Redesigning a minibinder against a DjlA domain protein

The target is a co-chaperone DjlA N-terminal domain-containing protein from Pseudomonadota: MLKKLKDIFKVKSNLEDSETLSSDKLKVGAAALLVEAALMDENFDDSEREAITRVLKQKFELTHEESNQLLDEAEIQQERAIDVHRFTQSINNAIAPSDRIEIIQMLWEVVYADGALDKYEAALITQLTGLLHVTSAENAKAKKAALNSVCLDNKKV

The starting design is an 87-residue minibinder: DKERIRQLKRAAKRFLRKLKRLMMMLDAADKAEKEAEAEGGGGPEIRILRRLKRKIRRMMDRLRMKVLIIAVKLFRVKKRLRRAAAQ

Folding the sequences together gives this model.
């Protein structure tokens, strides 16, 4: 089980360096993304499992059992469905606009505590500001305040 | 209390790391789909990549909601502590 997952990751890395294997590169890439999605505890329906199993068998010569074991790892931890619109509306109805800005500042503090900000972390917080209807100007102030707060905590006056 | 805040910050960091990995995976899936389309498109591989992107987006939505829940909890604990300190 884990040996097959590690072999798939290893093959993906090698094939990404080769131009002569474009079709195999796509199938290795799809398998690698499936394995990474499995690590994020997402379930696949029967039609998706069948399609992915077909690709895995065709390109990696995996048995039916090995393909199903890989897909079972993807489904080990199920997550409940969440209606994003209703959830965010519920938060925005329950929390005043100024409190939403403070929540965004706290998220910047969490990210800044681990060191330098990267583009994915910045994009993530920006996506969350959109969900909370926090403006770009308000976000910029919250980000600056979070950096100042983290710097003061690290000084330990 | 201070231990509750520490626990909530660790949980937020864990979910934010998962979201970052999903964003990187979505970028990789998008690039792979565009490359497959340039090579002649329409095969089963493209359909699989599109399904994976949809699942990644759904997982990202779930994790965004989890991060927001933790952030609200963290806000409420910190607000209580500020009120207690202001007595």
């Amino acid at each position: 089980m884990l040996k097959k997952l590690k072999d798939i990751f290893k093959v993906k890395s090698n094939l990404e360096d080769s131009e002569t294997l474009s079709s195999d590169k796509l199938k290795v890439g799809a398998a690698a993304l499936l394995v990474e999605a499995a690590l994020m505890d997402e379930n696949f329906d029967d039609s998706e499992r069948e399609a992915i199993t077909r690709v895995l068998k065709q390109k990696f010569e995996l048995t039916h059992e090995e393909s199903n074991q890989l897909l079972d790892e993807a489904e080990i931890q199920q997550e409940r469905a969440i209606d994003v619109h209703r959830f965010t509306q519920s938060i925005n109805n329950a929390i005043a606009p100024s409190d939403r800005i403070e929540i965004i500042q706290m998220l910047w503090e969490v990210v800044y505590a681990d060191g330098a900000l990267d583009k994915y972390e910045a994009a993530l917080i920006t996506q969350l500001t959109g969900l909370l209807h926090v403006t770009s100007a308000e976000n910029a102030k919250a980000k600056k305040a979070a950096l100042n707060s983290v710097c003061l905590d690290n000084k330990k006056v | 209390d201070k231990e509750r805040i520490r626990q909530l910050k660790r949980a937020a960091k864990r979910f934010l790391r998962k979201l970052k990995r999903l964003m990187m995976m979505l970028d990789a899936a998008d690039k792979a789909e565009k490359e497959a389309e340039a090579e002649g498109g329409g095969g089963p591989e493209i359909r699989i990549l599109r399904r994976l992107k949809r699942k990644i987006r759904r997982m990202m939505d779930r994790l965004r909601m989890k991060v927001l829940i933790i952030a609200v909890k963290l806000f409420r604990v910190k607000k209580r502590l500020r009120r207690a300190a202001a007595q």

All structures and binding outcomes here are computed, and none is measured.

The site is a largely helical, hydrophobic surface bordered by acidic residues. The binder's first helix lies along target V110, D114, D118, Y120 and L124. Its second crosses target F87, I91, L107 and L128 and continues toward D99, E102 and E109. Both also reach a patch around target L33 and M40. Each mutant is built on the best design so far, and replacements always refer to the binder.

Carrying L52A+M59K+A71G, the binder is predicted to bind about as well as the starting design. Shortening L52 gives up target A30 and L33 but keeps L34, while position 59 moves from target M40 to D41. Without its methyl group, position 71 only grazes target L107. The binder shifts and picks up contacts with target I91 and L131, which may offset these losses. The starting design stays.

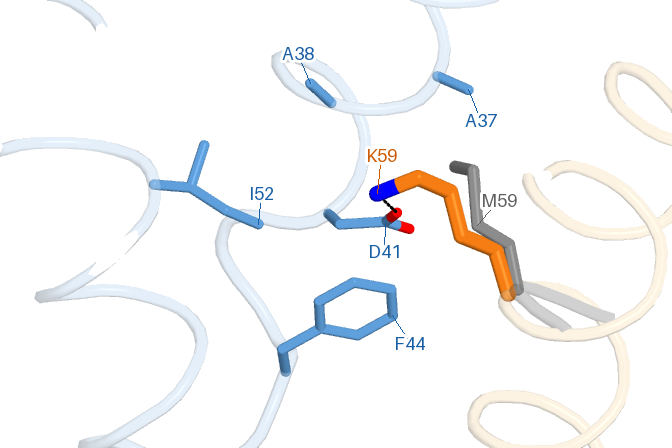
M59K near target A37, D41 and F44, with the old binder overlaid on the new pose, the old side chain gray, the new one orange and target residues blue. Throughout, dashed lines are the polar contacts of just the one model drawn; the description keeps to bonds found in a majority of the models.

For R17M+K20L+A71D+L74A, the model expects binding to fall sharply. Beforehand, K20 forms a salt bridge with target D118, R17 lies near target D114, and A71 and L74 rest against target L107 and M106, respectively. The mutant cannot be placed reliably, so its contacts are unknown. Removing positive charges beside acidic residues could hurt, as could burying an aspartate against a leucine. It is discarded.

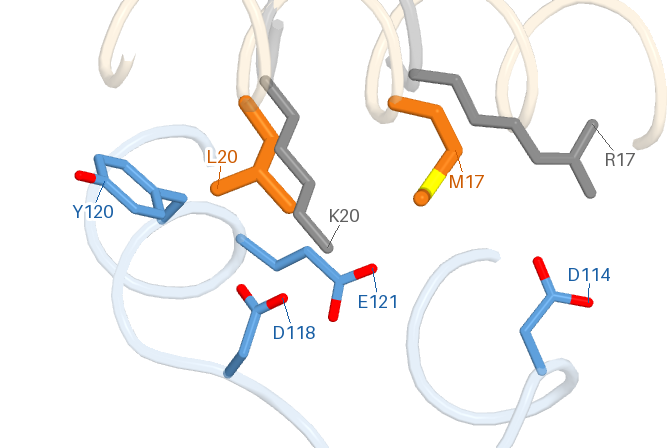
K20L and R17M near target D114, D118 and Y120, with the mutant overlaid on the earlier pose.

Next is A32T+E45Y+R51N, and the predicted verdict is neutral. The tyrosine leans on target K27, which the glutamate only brushes. Position 32 still skims target L26, and position 51 has no lasting partner either way. An added contact at the periphery seems to be worth little, and the starting design remains.

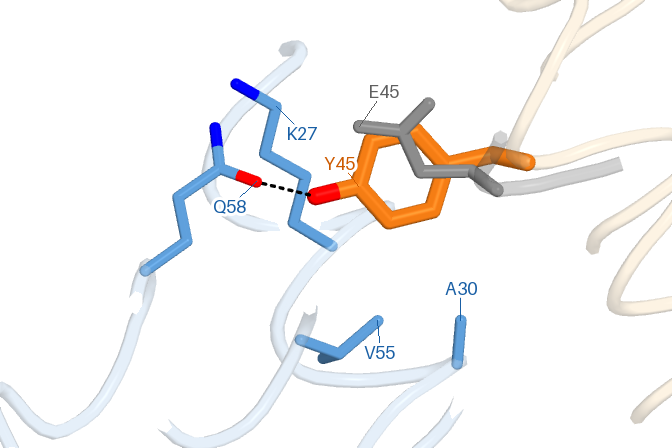
E45Y beside target K27, A30, V55 and Q58.

What M23L+F75L produces is tighter predicted binding. Both leucines keep their predecessors' partners: target Y120 and L124 for position 23, and target D99, E102, I103 and M106 for position 75. The binder shifts, however, and its A71 now meets target I103. A less bulky residue at 75 may let the helix settle closer, and leucine has less flexibility to lose than methionine, but the effects cannot be separated. This becomes the best design so far.

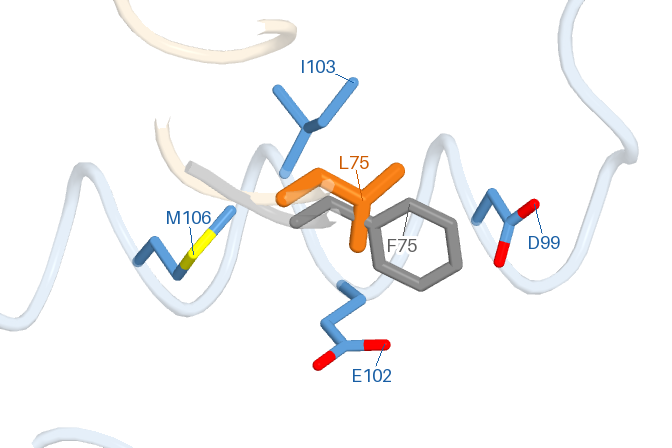
F75L among target D99, E102, I103 and M106.

The complex between the target and the R62K+A71K mutant is modelled as far weaker than that of the best design so far. Before the change, R62 lies against target I82 and A71 against target I103 and L107; afterward, no dependable arrangement emerges. R62K preserves charge, so the likelier cause is a long, charged lysine forced into a snug hydrophobic space. Neither replacement is kept.

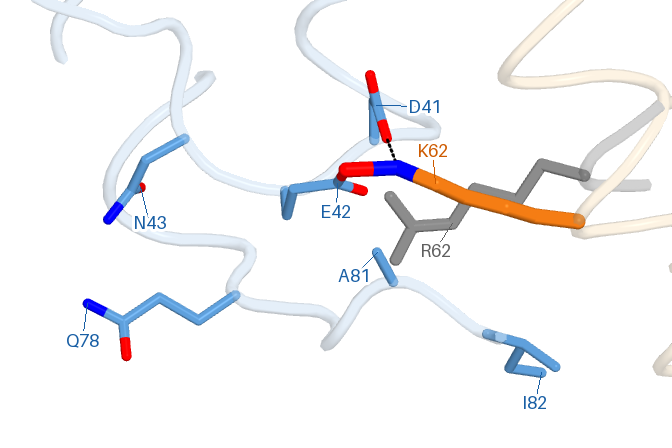
R62K near target E42, Q78, A81 and I82.

Computationally, the binder carrying L19I+A29G+L49I compares unfavorably with the best design so far. Position 19 still touches target L124, and positions 29 and 49 have no stable partners before or after. Yet the binder moves, losing the salt bridge from R17 to target D114 and the contact from L52 to target L33. Glycine and beta-branched isoleucine favor helices less than the residues they replace, which might explain the movement. The mutant is dropped.

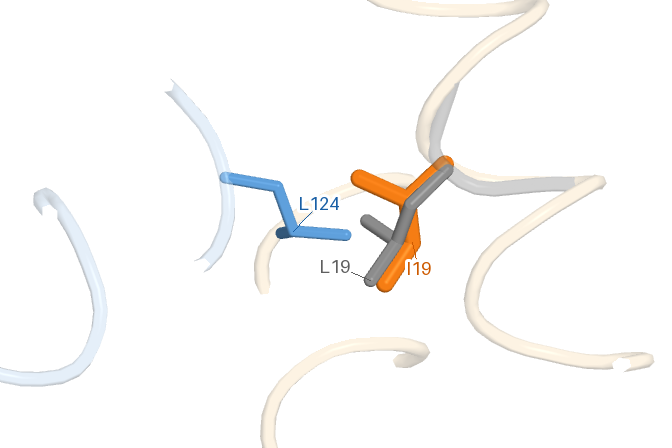
L19I beside target L124, with the old binder overlaid on the new pose.

Carrying A12L+R54V+R64F, the binder is expected to bind better than the best design so far. R64 hydrogen-bonds to target Q127 and touches L128; phenylalanine gives up that bond but spreads across target L124, Q127, L128 and L131. L12 reaches target L107, which alanine does not, although binder V67 loses its hold there. Position 54 stays out of contact. Fuller hydrophobic coverage of the target's leucines plausibly explains the gain, and all three replacements are carried forward.

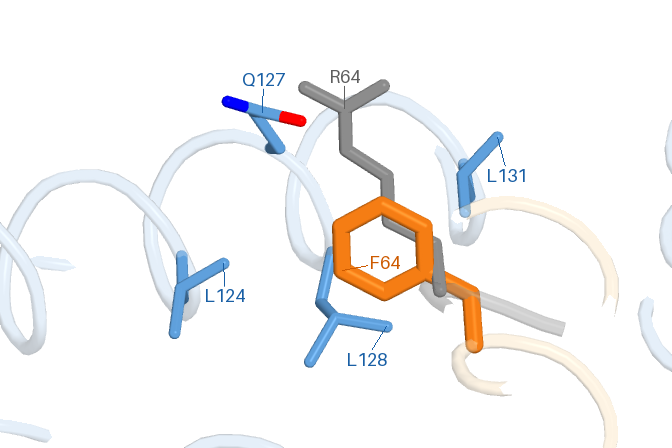
R64F against target L124, Q127, L128 and L131.

For K20Q+A32Q, the model expects binding to fall. The salt bridge from K20 to target D118 becomes a hydrogen bond, while position 32 trades a glancing approach to target K4 for contact with target K12. The result suggests that the positive charge at 20 is worth more than the new peripheral contact. Both replacements are left behind.

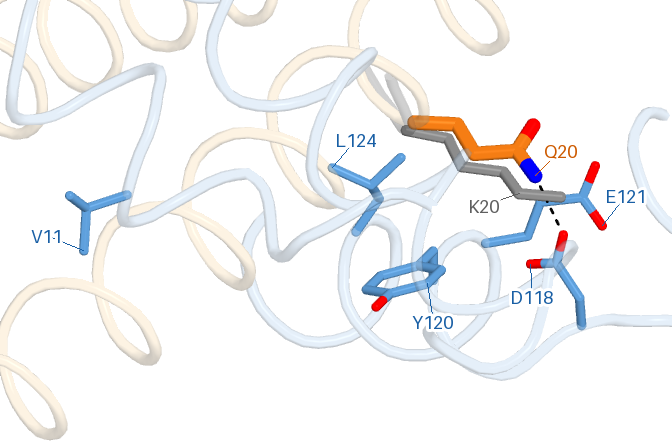
K20Q near target D118, Y120 and E121.

Next is M24D+A71E, and the predicted verdict is a large loss. M24 ordinarily rests on target V11 and Y120, and A71 on target I103. With acids at both nonpolar contacts, the model finds no convincing complex, and the mutant is discarded. Aspartate, lysine and glutamate at 71 have now each accompanied a collapse, whereas glycine has not. The position probably needs to be small and uncharged, though it is never changed alone.

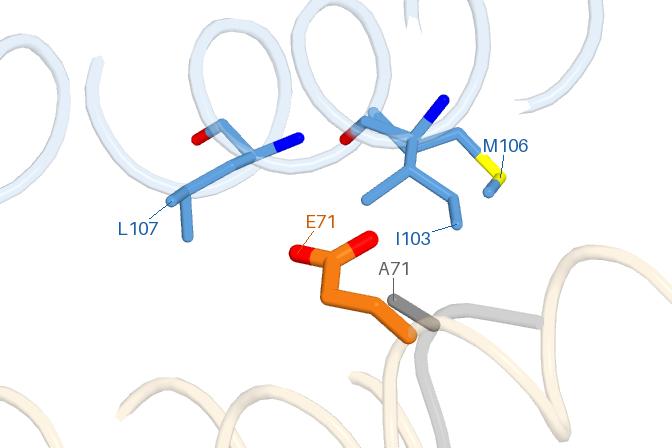
A71E beside target I103, M106 and L107.

What L22W+L23V+K79L produces is weaker predicted binding. The tryptophan gives a previously unengaged position contact with target L70 and a hydrogen bond to target E73, and V23 retains target Y120 and L124. But L79 cannot form lysine's salt bridge with target D99, and binder A71 slips away from target I103. These losses appear to outweigh the additions, so nothing is kept.

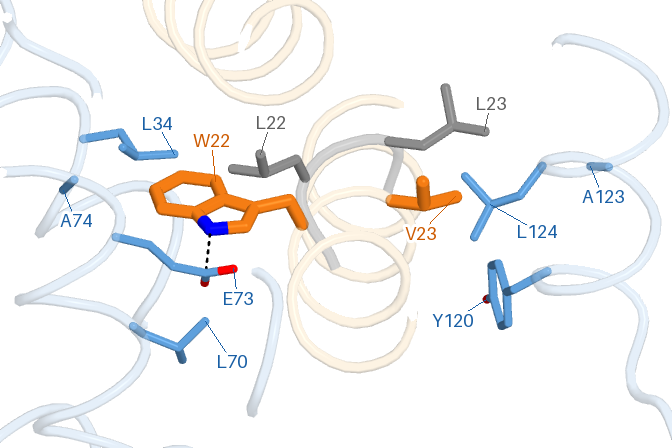
L23V and L22W with target L70, E73, Y120 and L124.

The complex between the target and the L19F+R51I mutant is predicted to be much less tight than that of the best design so far. F19 still meets target L124, but I51 loses arginine's contact with target F44. As the binder shifts, L16 and K20 gain contacts, while L23 leaves target L124 and D27 no longer rests against target Y120. The larger ring may disturb the first helix's seating, although the contacts do not fully explain so large a drop. The mutant is set aside.

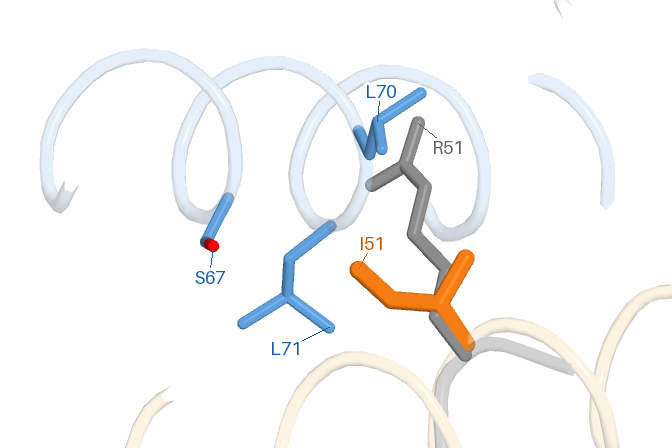
R51I near target S67, L70 and L71, with the old binder overlaid on the new pose.

Computationally, the binder carrying M25Q+I48R+K55R+L68I compares favorably with the best design so far. I68 keeps leucine's contacts with target F87, I91, L128 and L132 and adds L131. The other three positions go from faint contacts to no lasting ones. Isoleucine may fit this hydrophobic hollow better, and polar residues at 25 and 48 may suit their exposure to water. All four replacements are carried forward.

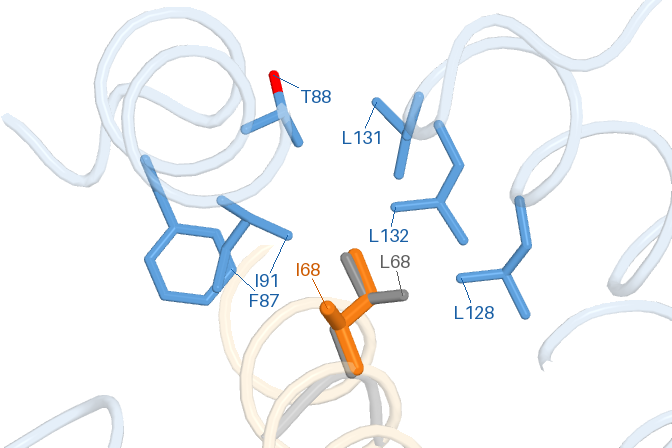
L68I among target F87, I91, L128, L131 and L132, with the old binder overlaid on the new pose.

Carrying F64M+I68V+K79R, the binder is predicted to bind worse than the best design so far. Of phenylalanine's partners, M64 retains only target L128, and the shorter V68 loses target L128 and L131. R79 adds a salt bridge to target E102 alongside D99, but R17 loses its own with target D114. The thinner hydrophobic core is the likely cost, and the mutant is dropped.

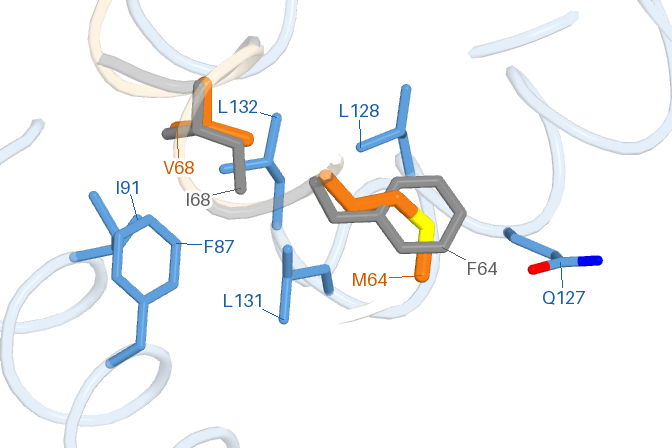
I68V and F64M near target F87, I91, L128 and L131, with the old binder overlaid on the new pose.

For F64H+V67H+L74V+K78W, the model expects binding to fall steeply. H64 hydrogen-bonds to target Q127 but loses L124, position 67 moves from target L128 to L107, and V74 stays on target M106. W78 forfeits lysine's contact with target M106 and its salt bridge to E109. Elsewhere, R17 parts from target D114 and I68 from target I91. Polar histidines among leucines, together with lost charge pairs, probably account for the result. None of these replacements is kept.

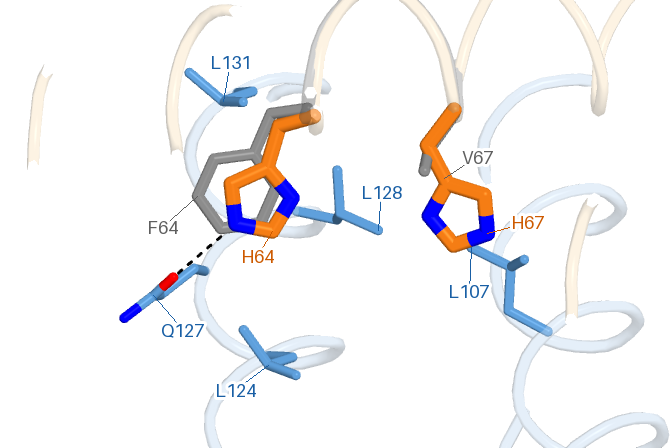
F64H and V67H near target L107, Q127, L128 and L131, with the old binder overlaid on the new pose.

Next is L16F+L23F+L75V, and the predicted verdict is a loss. F16 turns leucine's light contacts into firmer ones with target V111, E121, L124 and I125. F23 adds target A123, and V75 adds target M106. K20 gains a salt bridge with target E121, while K78 loses its bridge with target E109. These mostly added contacts do not readily explain the outcome, though the bulky rings may crowd the interface. The mutant is not adopted.

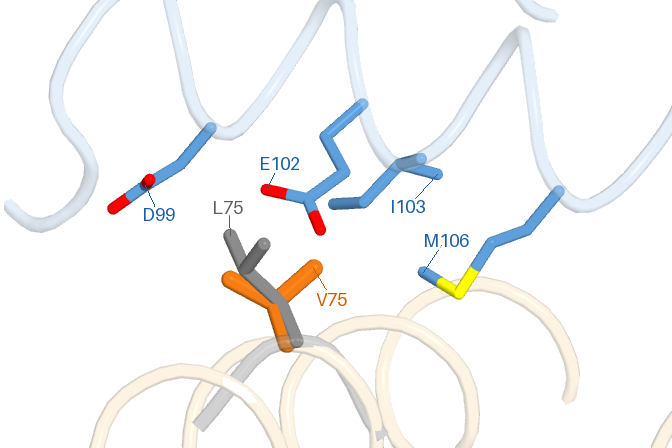
L75V among target D99, E102, I103 and M106, with the old binder overlaid on the new pose.

The best design overall carries A12L+M23L+M25Q+I48R+R54V+K55R+R64F+L68I+F75L. It is predicted to bind far better than the starting design, with a confidently modelled interface.

Its sequence is: DKERIRQLKRALKRFLRKLKRLLMQLDAADKAEKEAEAEGGGGPEIRRLRRLKVRIRRMMDRLFMKVIIIAVKLLRVKKRLRRAAAQ

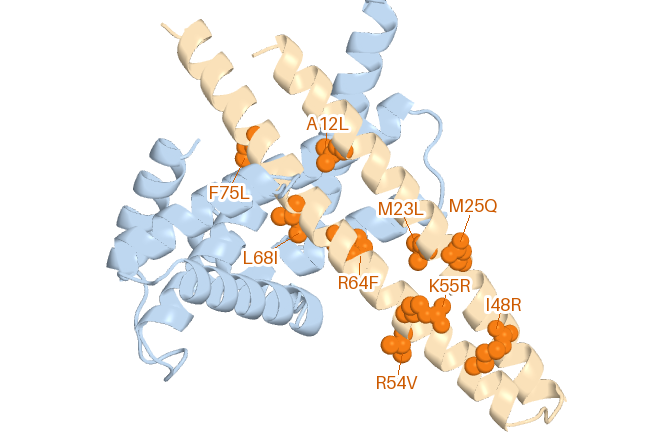
The final complex, with the target pale blue, the binder pale orange and side chains that differ from the start shown as orange spheres.

The predictions favor a closely fitted hydrophobic center, though every mutant combines replacements and individual roles remain inferences. Binder F64 and I68 supply an aromatic ring and a branched aliphatic chain to the surface formed by target F87, I91, L124, L128, L131 and L132. Leucines suit the flanks: binder 12 against target L107, 19 and 23 around target L124 and Y120, and 75 beside target I103. Binder position 71 is best kept small and uncharged.

Around that center, the predictions favor positive side chains facing the acidic rim, with binder R17, K20, K78, K79 and R82 paired with target D114, D118, E109, D99 and E102, respectively. They argue against removing those charges, placing a charge at 71, putting smaller or polar residues at 64, shortening 68, or loading the first helix with large aromatic rings merely to add contacts.